Biochemist: An exposed tryptophan stands out among the strands at this site on the target, a DUF3127 domain-containing protein from Bacteroidota.

The target sequence is: MSCELTGKLIEKLQPVSGESKNGKWEKQEFIIETNDQYPKKICISLWNDKVSILGNYAVGDKVKISVNVASREYNGRWFTDVTAWRIEKEADEGMNLPPVDDLPPDEMSGEDDLPF

The starting nanobody is: QLQLQESGPGLVKPSETLSLTCTVSGGPLLVDRYASGWIRQPPGKGLEWIGHIDFFRLTDYNPSLENRVTISVDTSKNQFSLKLSSVTAADTAVYYCARILLTFELPDDLLINYRGQGTLVTVSS

In silico complex, binder last:
Amino acid sequence: MSCELTGKLIEKLQPVSGESKNGKWEKQEFIIETNDQYPKKICISLWNDKVSILGNYAVGDKVKISVNVASREYNGRWFTDVTAWRIEKEADEGMNLPPVDDLPPDEMSGEDDLPF
Amino acid sequence: QLQLQESGPGLVKPSETLSLTCTVSGGPLLVDRYASGWIRQPPGKGLEWIGHIDFFRLTDYNPSLENRVTISVDTSKNQFSLKLSSVTAADTAVYYCARILLTFELPDDLLINYRGQGTLVTVSS
């Protein structure tokens, strides 16, 4: 199943690697945290030439990730993989705010209530 | 540093049982998401997966060999073993023990994370 996930990149895990009949393989996992009332941590995998994509992003970046979600049974147990095929940086810098347009007006308009 | 080392006889007579042991050092034998397995390379040919045993001690074998293969673990010695019965000259190969990543992302793949140096087993009278 293909879907999009959004969140903050909070950790890049150590790559693992080895060999196969098709040559060398590499896998790197990373963790995002969702931005909602009950944040979730999601472990996402990149494979082979896609691993290099992660190098374009830093911990703390807000990202949108296109993923495939699939599971397979192995010996009576189900294992789910969340595999990225595209990562985009969400525009979270000042270029695309004013974020306060989406908030109700603050009737207590003191300086203490202005910026976060 | 994880290391795998094969041991066992290099010469086995036809119809007998090939028996090899892999000793794992520098880390645990059973690791989640990985299997302990055996692969072989007959002379002049590619790698052939024989079978593996996973973290839960469940085995999976190459269908062409499954009637002759047993893989087991000995966690007290940090070892796993291969027994291949009723060998013929076709079973002559370099045998490797390996840590294999269990994944469903790459089609038709044998993803070897670590392997031993290999040991030649010759089936000969």

How do they meet?

Structural biologist: That tryptophan is target Trp47, which, along with target Trp25, lies against the nanobody's CDR3 loop. CDR2 meets target Tyr74, Asn75 and Arg77. Numbering is sequential along each chain, with no antibody scheme. All structures and outcomes here are computed predictions, plausible but unverified by measurement.

Biochemist: Each trial is compared with the baseline, the best design so far. What does p.Leu110Ile do in CDR3?

Structural biologist: Predicted affinity is about the same, so leucine stays. It only grazes target Glu19, Ser20 and Lys21, and isoleucine just brushes Glu19 and Ser20, so probably little depends on its shape.

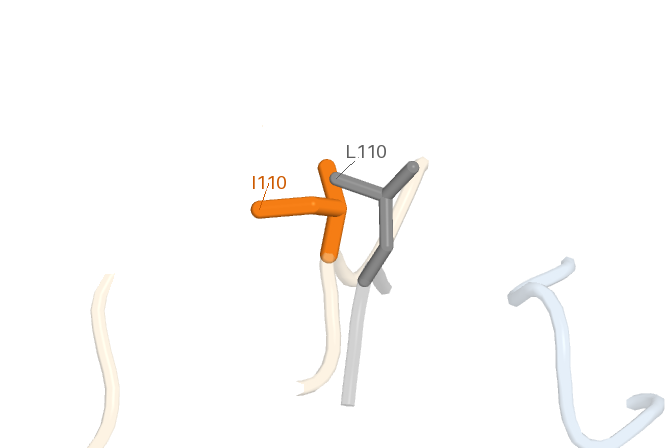
Mutation p.Leu110Ile, with the old side chain gray and the new one orange; target residues, blue in close-ups, are too distant to appear. The close-ups each come from a single predicted structure, whose polar contacts are dashed; the description keeps to bonds found in a majority of the models.

Biochemist: And p.Phe56Gln, in CDR2?

Structural biologist: It is expected to make little difference. Phenylalanine rests against target Arg77, whereas glutamine hydrogen-bonds to it, perhaps an even trade. Binder Asp54 loses its hydrogen bond to target Asn75. The baseline stands.

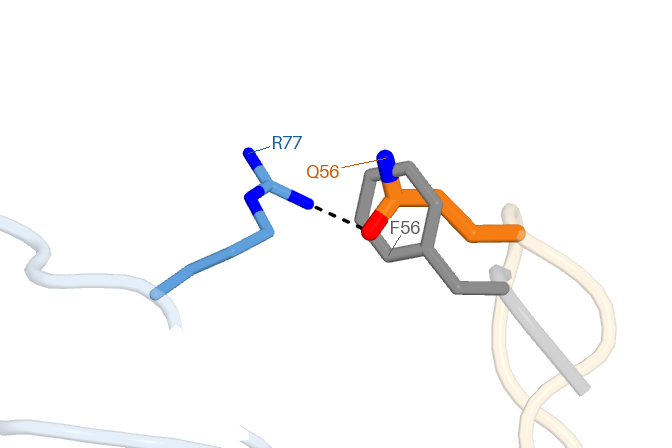
Mutation p.Phe56Gln beside target Arg77.

Biochemist: What about nearby p.Leu58Ile?

Structural biologist: Predicted affinity holds steady, and the mutation is set aside. Either isomer lies against target Asn75. Binder Asp54 swaps its Asn75 bond for a salt bridge with target Arg77, and binder Asp60 meets target Tyr74.

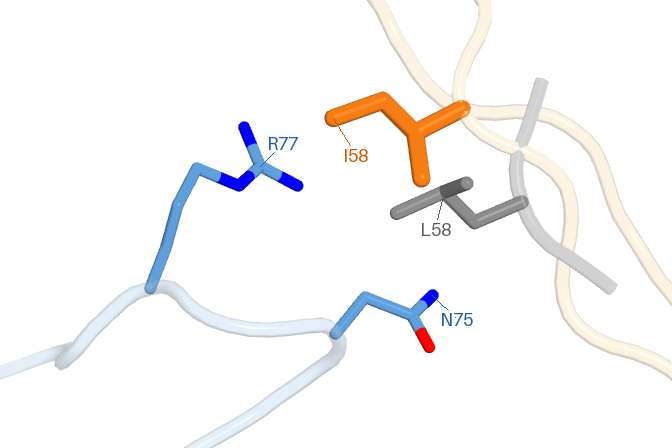
Mutation p.Leu58Ile with target Asn75 and Arg77.

Biochemist: How does p.Asn113Trp fare in CDR3?

Structural biologist: It is expected to hurt, so asparagine stays. Asparagine hydrogen-bonds to the backbone of target Ser17. Tryptophan instead leans on target Val16 and Trp25, and that packing apparently cannot replace the polar link.

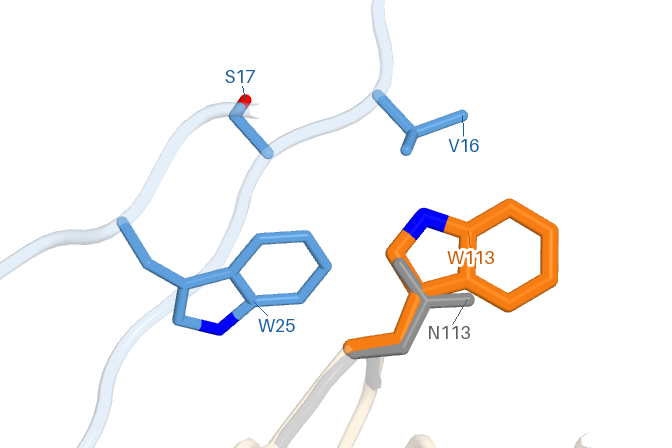
Mutation p.Asn113Trp with target Val16, Ser17 and Trp25, the old binder overlaid on the new pose.

Biochemist: And next door, p.Ile112Tyr?

Structural biologist: Predicted affinity falls, and isoleucine remains. Tyrosine keeps the backbone pairing and packing with target Glu19 but loses the backbone hydrogen bond to target Trp25. Binder Asn113 also releases target Ser17, and binder Arg115 loses its salt bridge with Glu19. The larger ring may unsettle this whole stretch, despite new contacts elsewhere.

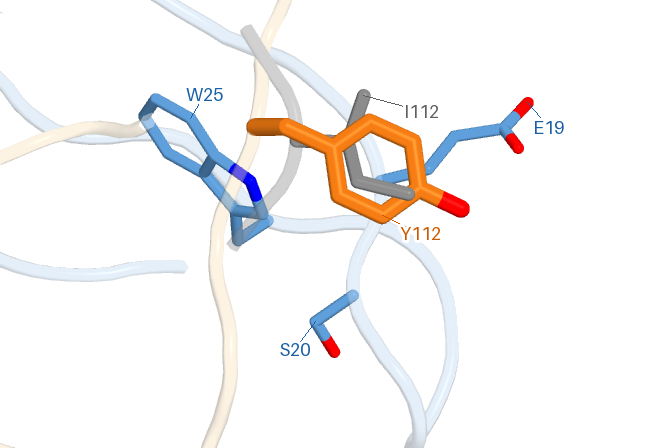
Mutation p.Ile112Tyr with target Glu19, Ser20 and Trp25.

Biochemist: What happens with p.Asp109Ile in CDR3?

Structural biologist: Predicted affinity hardly moves, leaving the baseline in place. Aspartate hydrogen-bonds to target Asn22, while isoleucine only skims that loop, and binder Asp108 loses its backbone bond to target Lys21. These loop contacts seem dispensable.

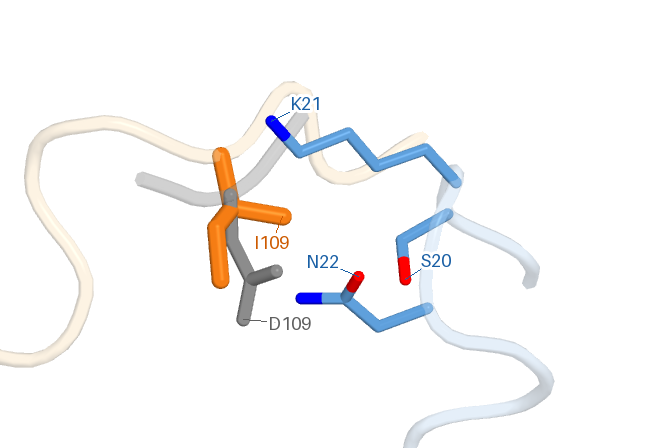
Mutation p.Asp109Ile near target Ser20, Lys21 and Asn22.

Biochemist: In CDR1, what does p.Arg33Asn do?

Structural biologist: It is expected to be neutral and is not kept. Arginine forms a salt bridge with target Asp81 but sits near positively charged target Lys27. Asparagine makes no lasting contact, so losing attraction and repulsion together may cancel out.

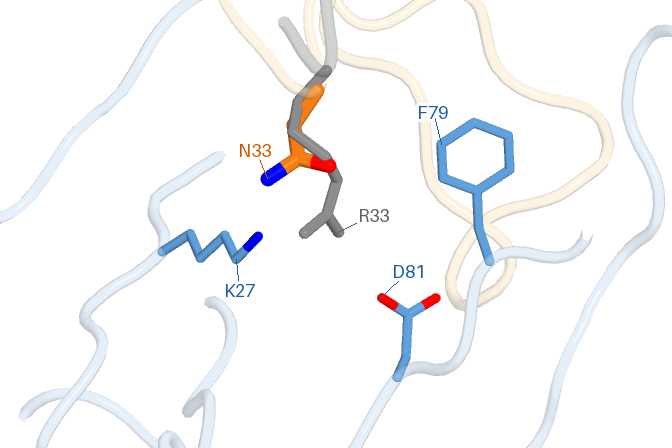
Mutation p.Arg33Asn with target Lys27, Phe79 and Asp81.

Biochemist: And p.Glu105His, in CDR3?

Structural biologist: Predicted affinity stays level, so glutamate remains. It touches target Trp47 and Asp81 and hydrogen-bonds to target Thr83. Histidine keeps only the Trp47 contact, but removing a negative charge beside Asp81 may compensate.

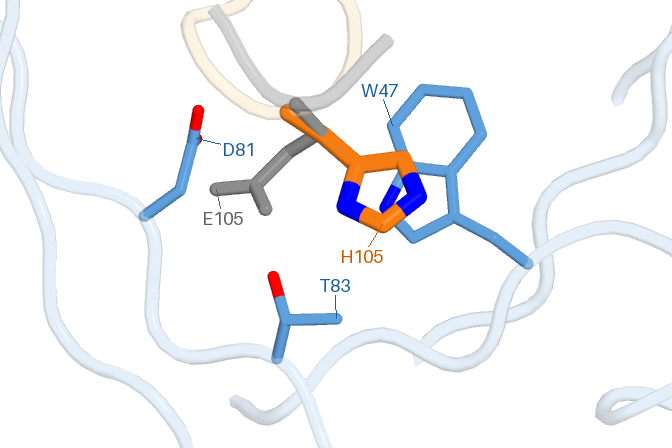
Mutation p.Glu105His with target Trp47, Asp81 and Thr83.

Biochemist: What comes of p.Asn113Ser?

Structural biologist: Predicted affinity falls, and serine is dropped. It touches target Trp25 but lacks the bond to the target Ser17 backbone. Both a small and a large replacement lose that bond, suggesting that asparagine's reach and hydrogen bonding matter.

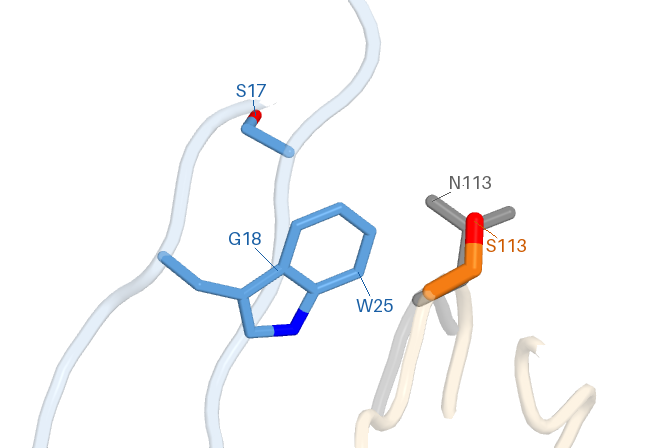
Mutation p.Asn113Ser with target Ser17, Gly18 and Trp25.

Biochemist: How about p.Ile112Asn?

Structural biologist: It is expected to hurt badly, so isoleucine stays. No reliable bound arrangement emerges, so the new contacts are unknown. Isoleucine's branched, nonpolar side chain favors an extended backbone, and may support the pairing with target Glu19 in a way asparagine cannot.

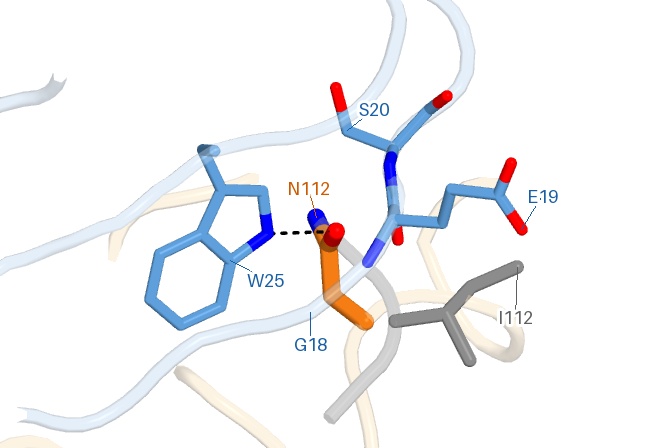
Mutation p.Ile112Asn with target Gly18, Glu19, Ser20 and Trp25.

Biochemist: Back in CDR2, what does p.His52Val do?

Structural biologist: Little changes in predicted affinity, and histidine is retained. Its hydrogen bond to target Tyr74 gives way to a glancing contact from valine. Binder Asp60 settles against that tyrosine, possibly offsetting the loss.

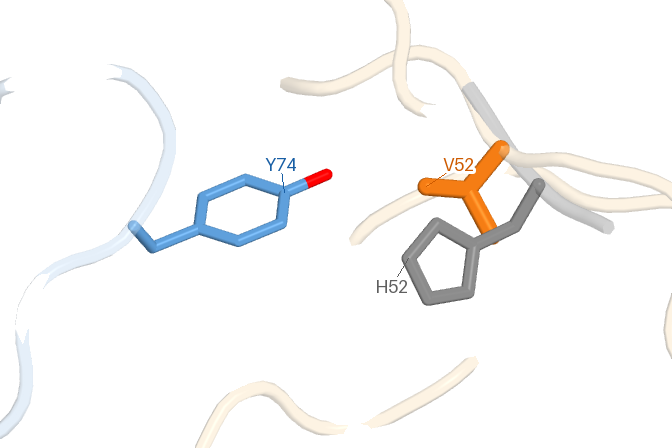
Mutation p.His52Val beside target Tyr74.

Biochemist: And p.Leu111Val, in CDR3?

Structural biologist: It is expected neither to help nor to hurt, so leucine stays. Leucine spans target Trp25 and Trp47, while the shorter valine reaches only Trp25. Binder Leu106 now touches Trp25 too, perhaps keeping the aromatic surface covered.

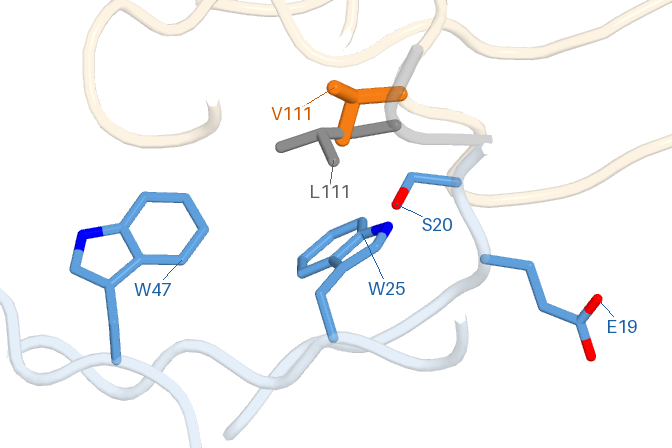
Mutation p.Leu111Val with target Glu19, Ser20, Trp25 and Trp47.

Biochemist: What about p.Thr59His, in CDR2?

Structural biologist: Predicted affinity is essentially unchanged, as is the baseline. Threonine scarcely reaches target Asn75, and histidine finds no steady partner, so the position looks peripheral.

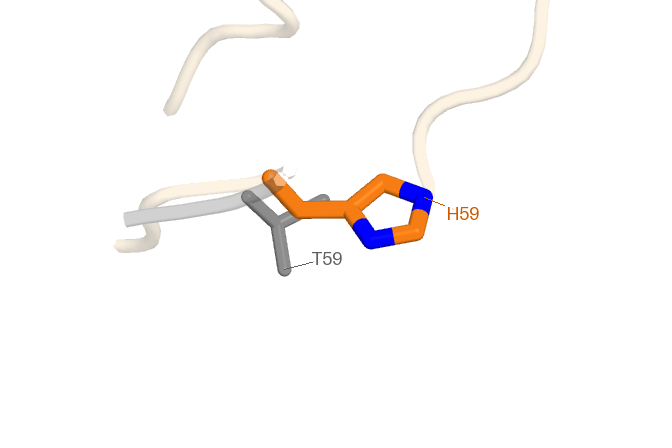
Mutation p.Thr59His, with no target residue near enough to draw.

Biochemist: How does p.Phe56Trp fare?

Structural biologist: No real shift in affinity is predicted, and phenylalanine stays. Either ring lies against target Arg77, so the extra area seems to add little. The bond from binder Asp54 to target Asn75 disappears, as in several other neutral trials.

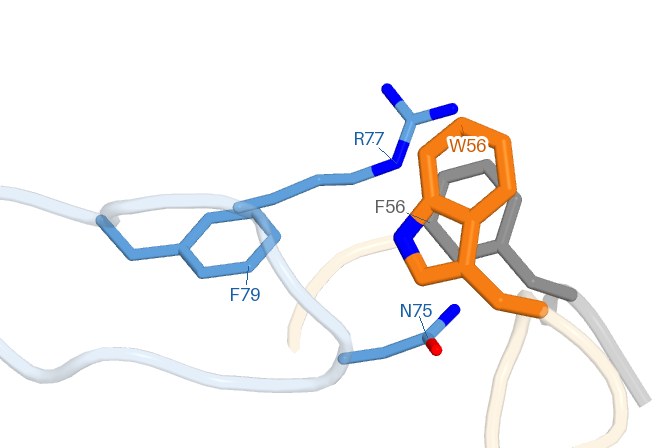
Mutation p.Phe56Trp with target Asn75, Arg77 and Phe79.

Biochemist: And p.Leu106Phe, in CDR3?

Structural biologist: Predicted affinity rises, and this becomes the baseline. Both side chains press against target Trp47, and binder Asp54 again loses its bond to target Asn75, so the contacts alone don't explain the gain. An aromatic ring may fit tryptophan's flat surface better.

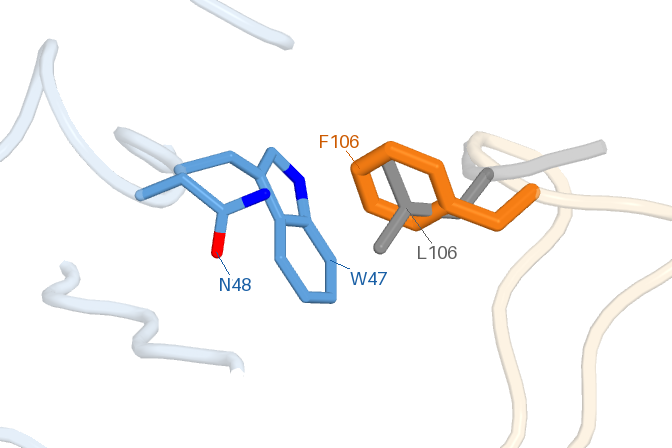
Mutation p.Leu106Phe with target Trp47 and Asn48.

Biochemist: On that baseline, what does p.Leu58Gly do?

Structural biologist: It is expected to help and is carried forward. Leucine's packing against target Asn75 dwindles to faint contact with Tyr74 and Asn75. Binder Arg33 gains a hydrogen bond to the target Thr80 backbone and escapes target Lys27, though it loses a salt bridge with target Glu29. Since isoleucine is neutral here, less bulk or more backbone freedom may let the binder settle better.

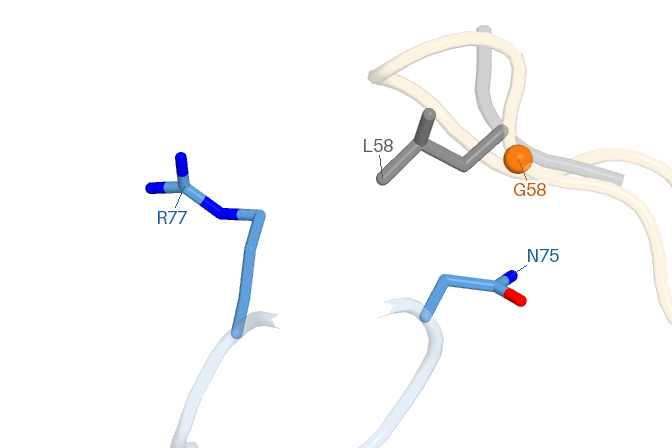
Mutation p.Leu58Gly with target Asn75 and Arg77.

Biochemist: What happens with p.Phe104Thr, in CDR3?

Structural biologist: Predicted affinity rises, so threonine joins the baseline. Phenylalanine rests on target Arg72 and bonds through its backbone to target Asp81. Threonine keeps these contacts, nestles against target Ala70, Ser71 and Asp81, and adds a hydrogen bond to Asp81. A small hydroxyl-bearing side chain seems to suit this spot, even though CDR2 gives up contacts with target Tyr74 and Phe79.

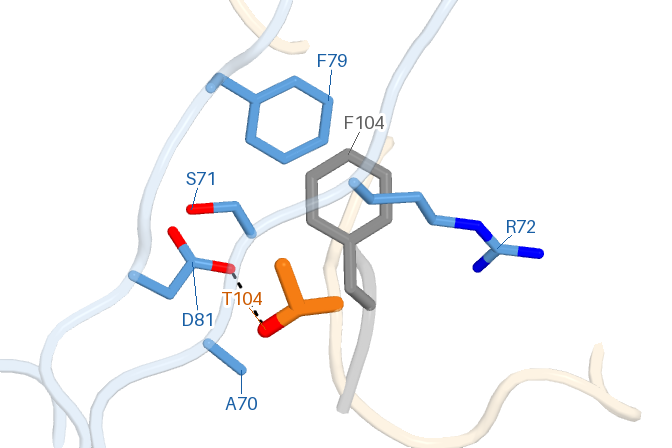
Mutation p.Phe104Thr with target Ala70, Ser71, Arg72, Phe79 and Asp81.

Biochemist: Which design comes out best overall?

Structural biologist: The one carrying p.Leu58Gly + p.Phe104Thr + p.Leu106Phe, with predicted affinity far above the start and a confidently modelled interface.

Its sequence is: QLQLQESGPGLVKPSETLSLTCTVSGGPLLVDRYASGWIRQPPGKGLEWIGHIDFFRGTDYNPSLENRVTISVDTSKNQFSLKLSSVTAADTAVYYCARILLTTEFPDDLLINYRGQGTLVTVSS

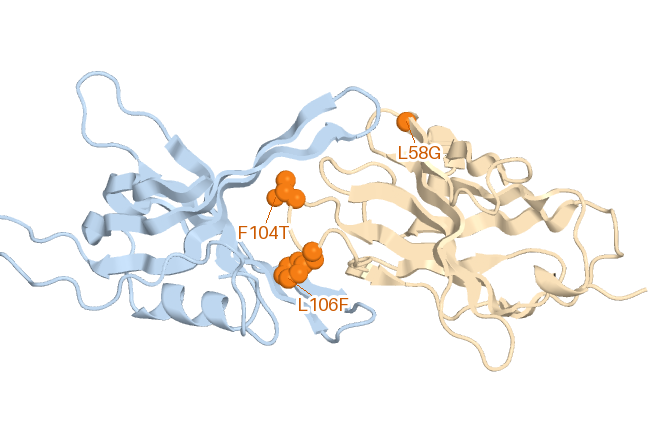
The whole final complex, with the target pale blue, the binder pale orange and side chains that differ from the start as orange spheres.

Biochemist: So what does this target want from a binder?

Structural biologist: The predictions favor an interface carried mainly by CDR3. Binder Leu101 and Leu111 cover target Trp25 and Trp47, and an aromatic ring at binder position 106 is preferred over leucine against Trp47. Binder position 104 favors small, polar threonine beside target Asp81. In CDR2, glycine is favored at position 58.

They also favor keeping binder Ile112, whose backbone pairs with target Glu19, and binder Asn113, which bonds to the target Ser17 backbone. The changes to avoid are tyrosine and especially asparagine at 112, and tryptophan or serine at 113. Binder positions 33, 52, 56, 59, 105, 109, 110 and 111 tolerate the replacements tried, so a modelled contact does not by itself show that a side chain is needed.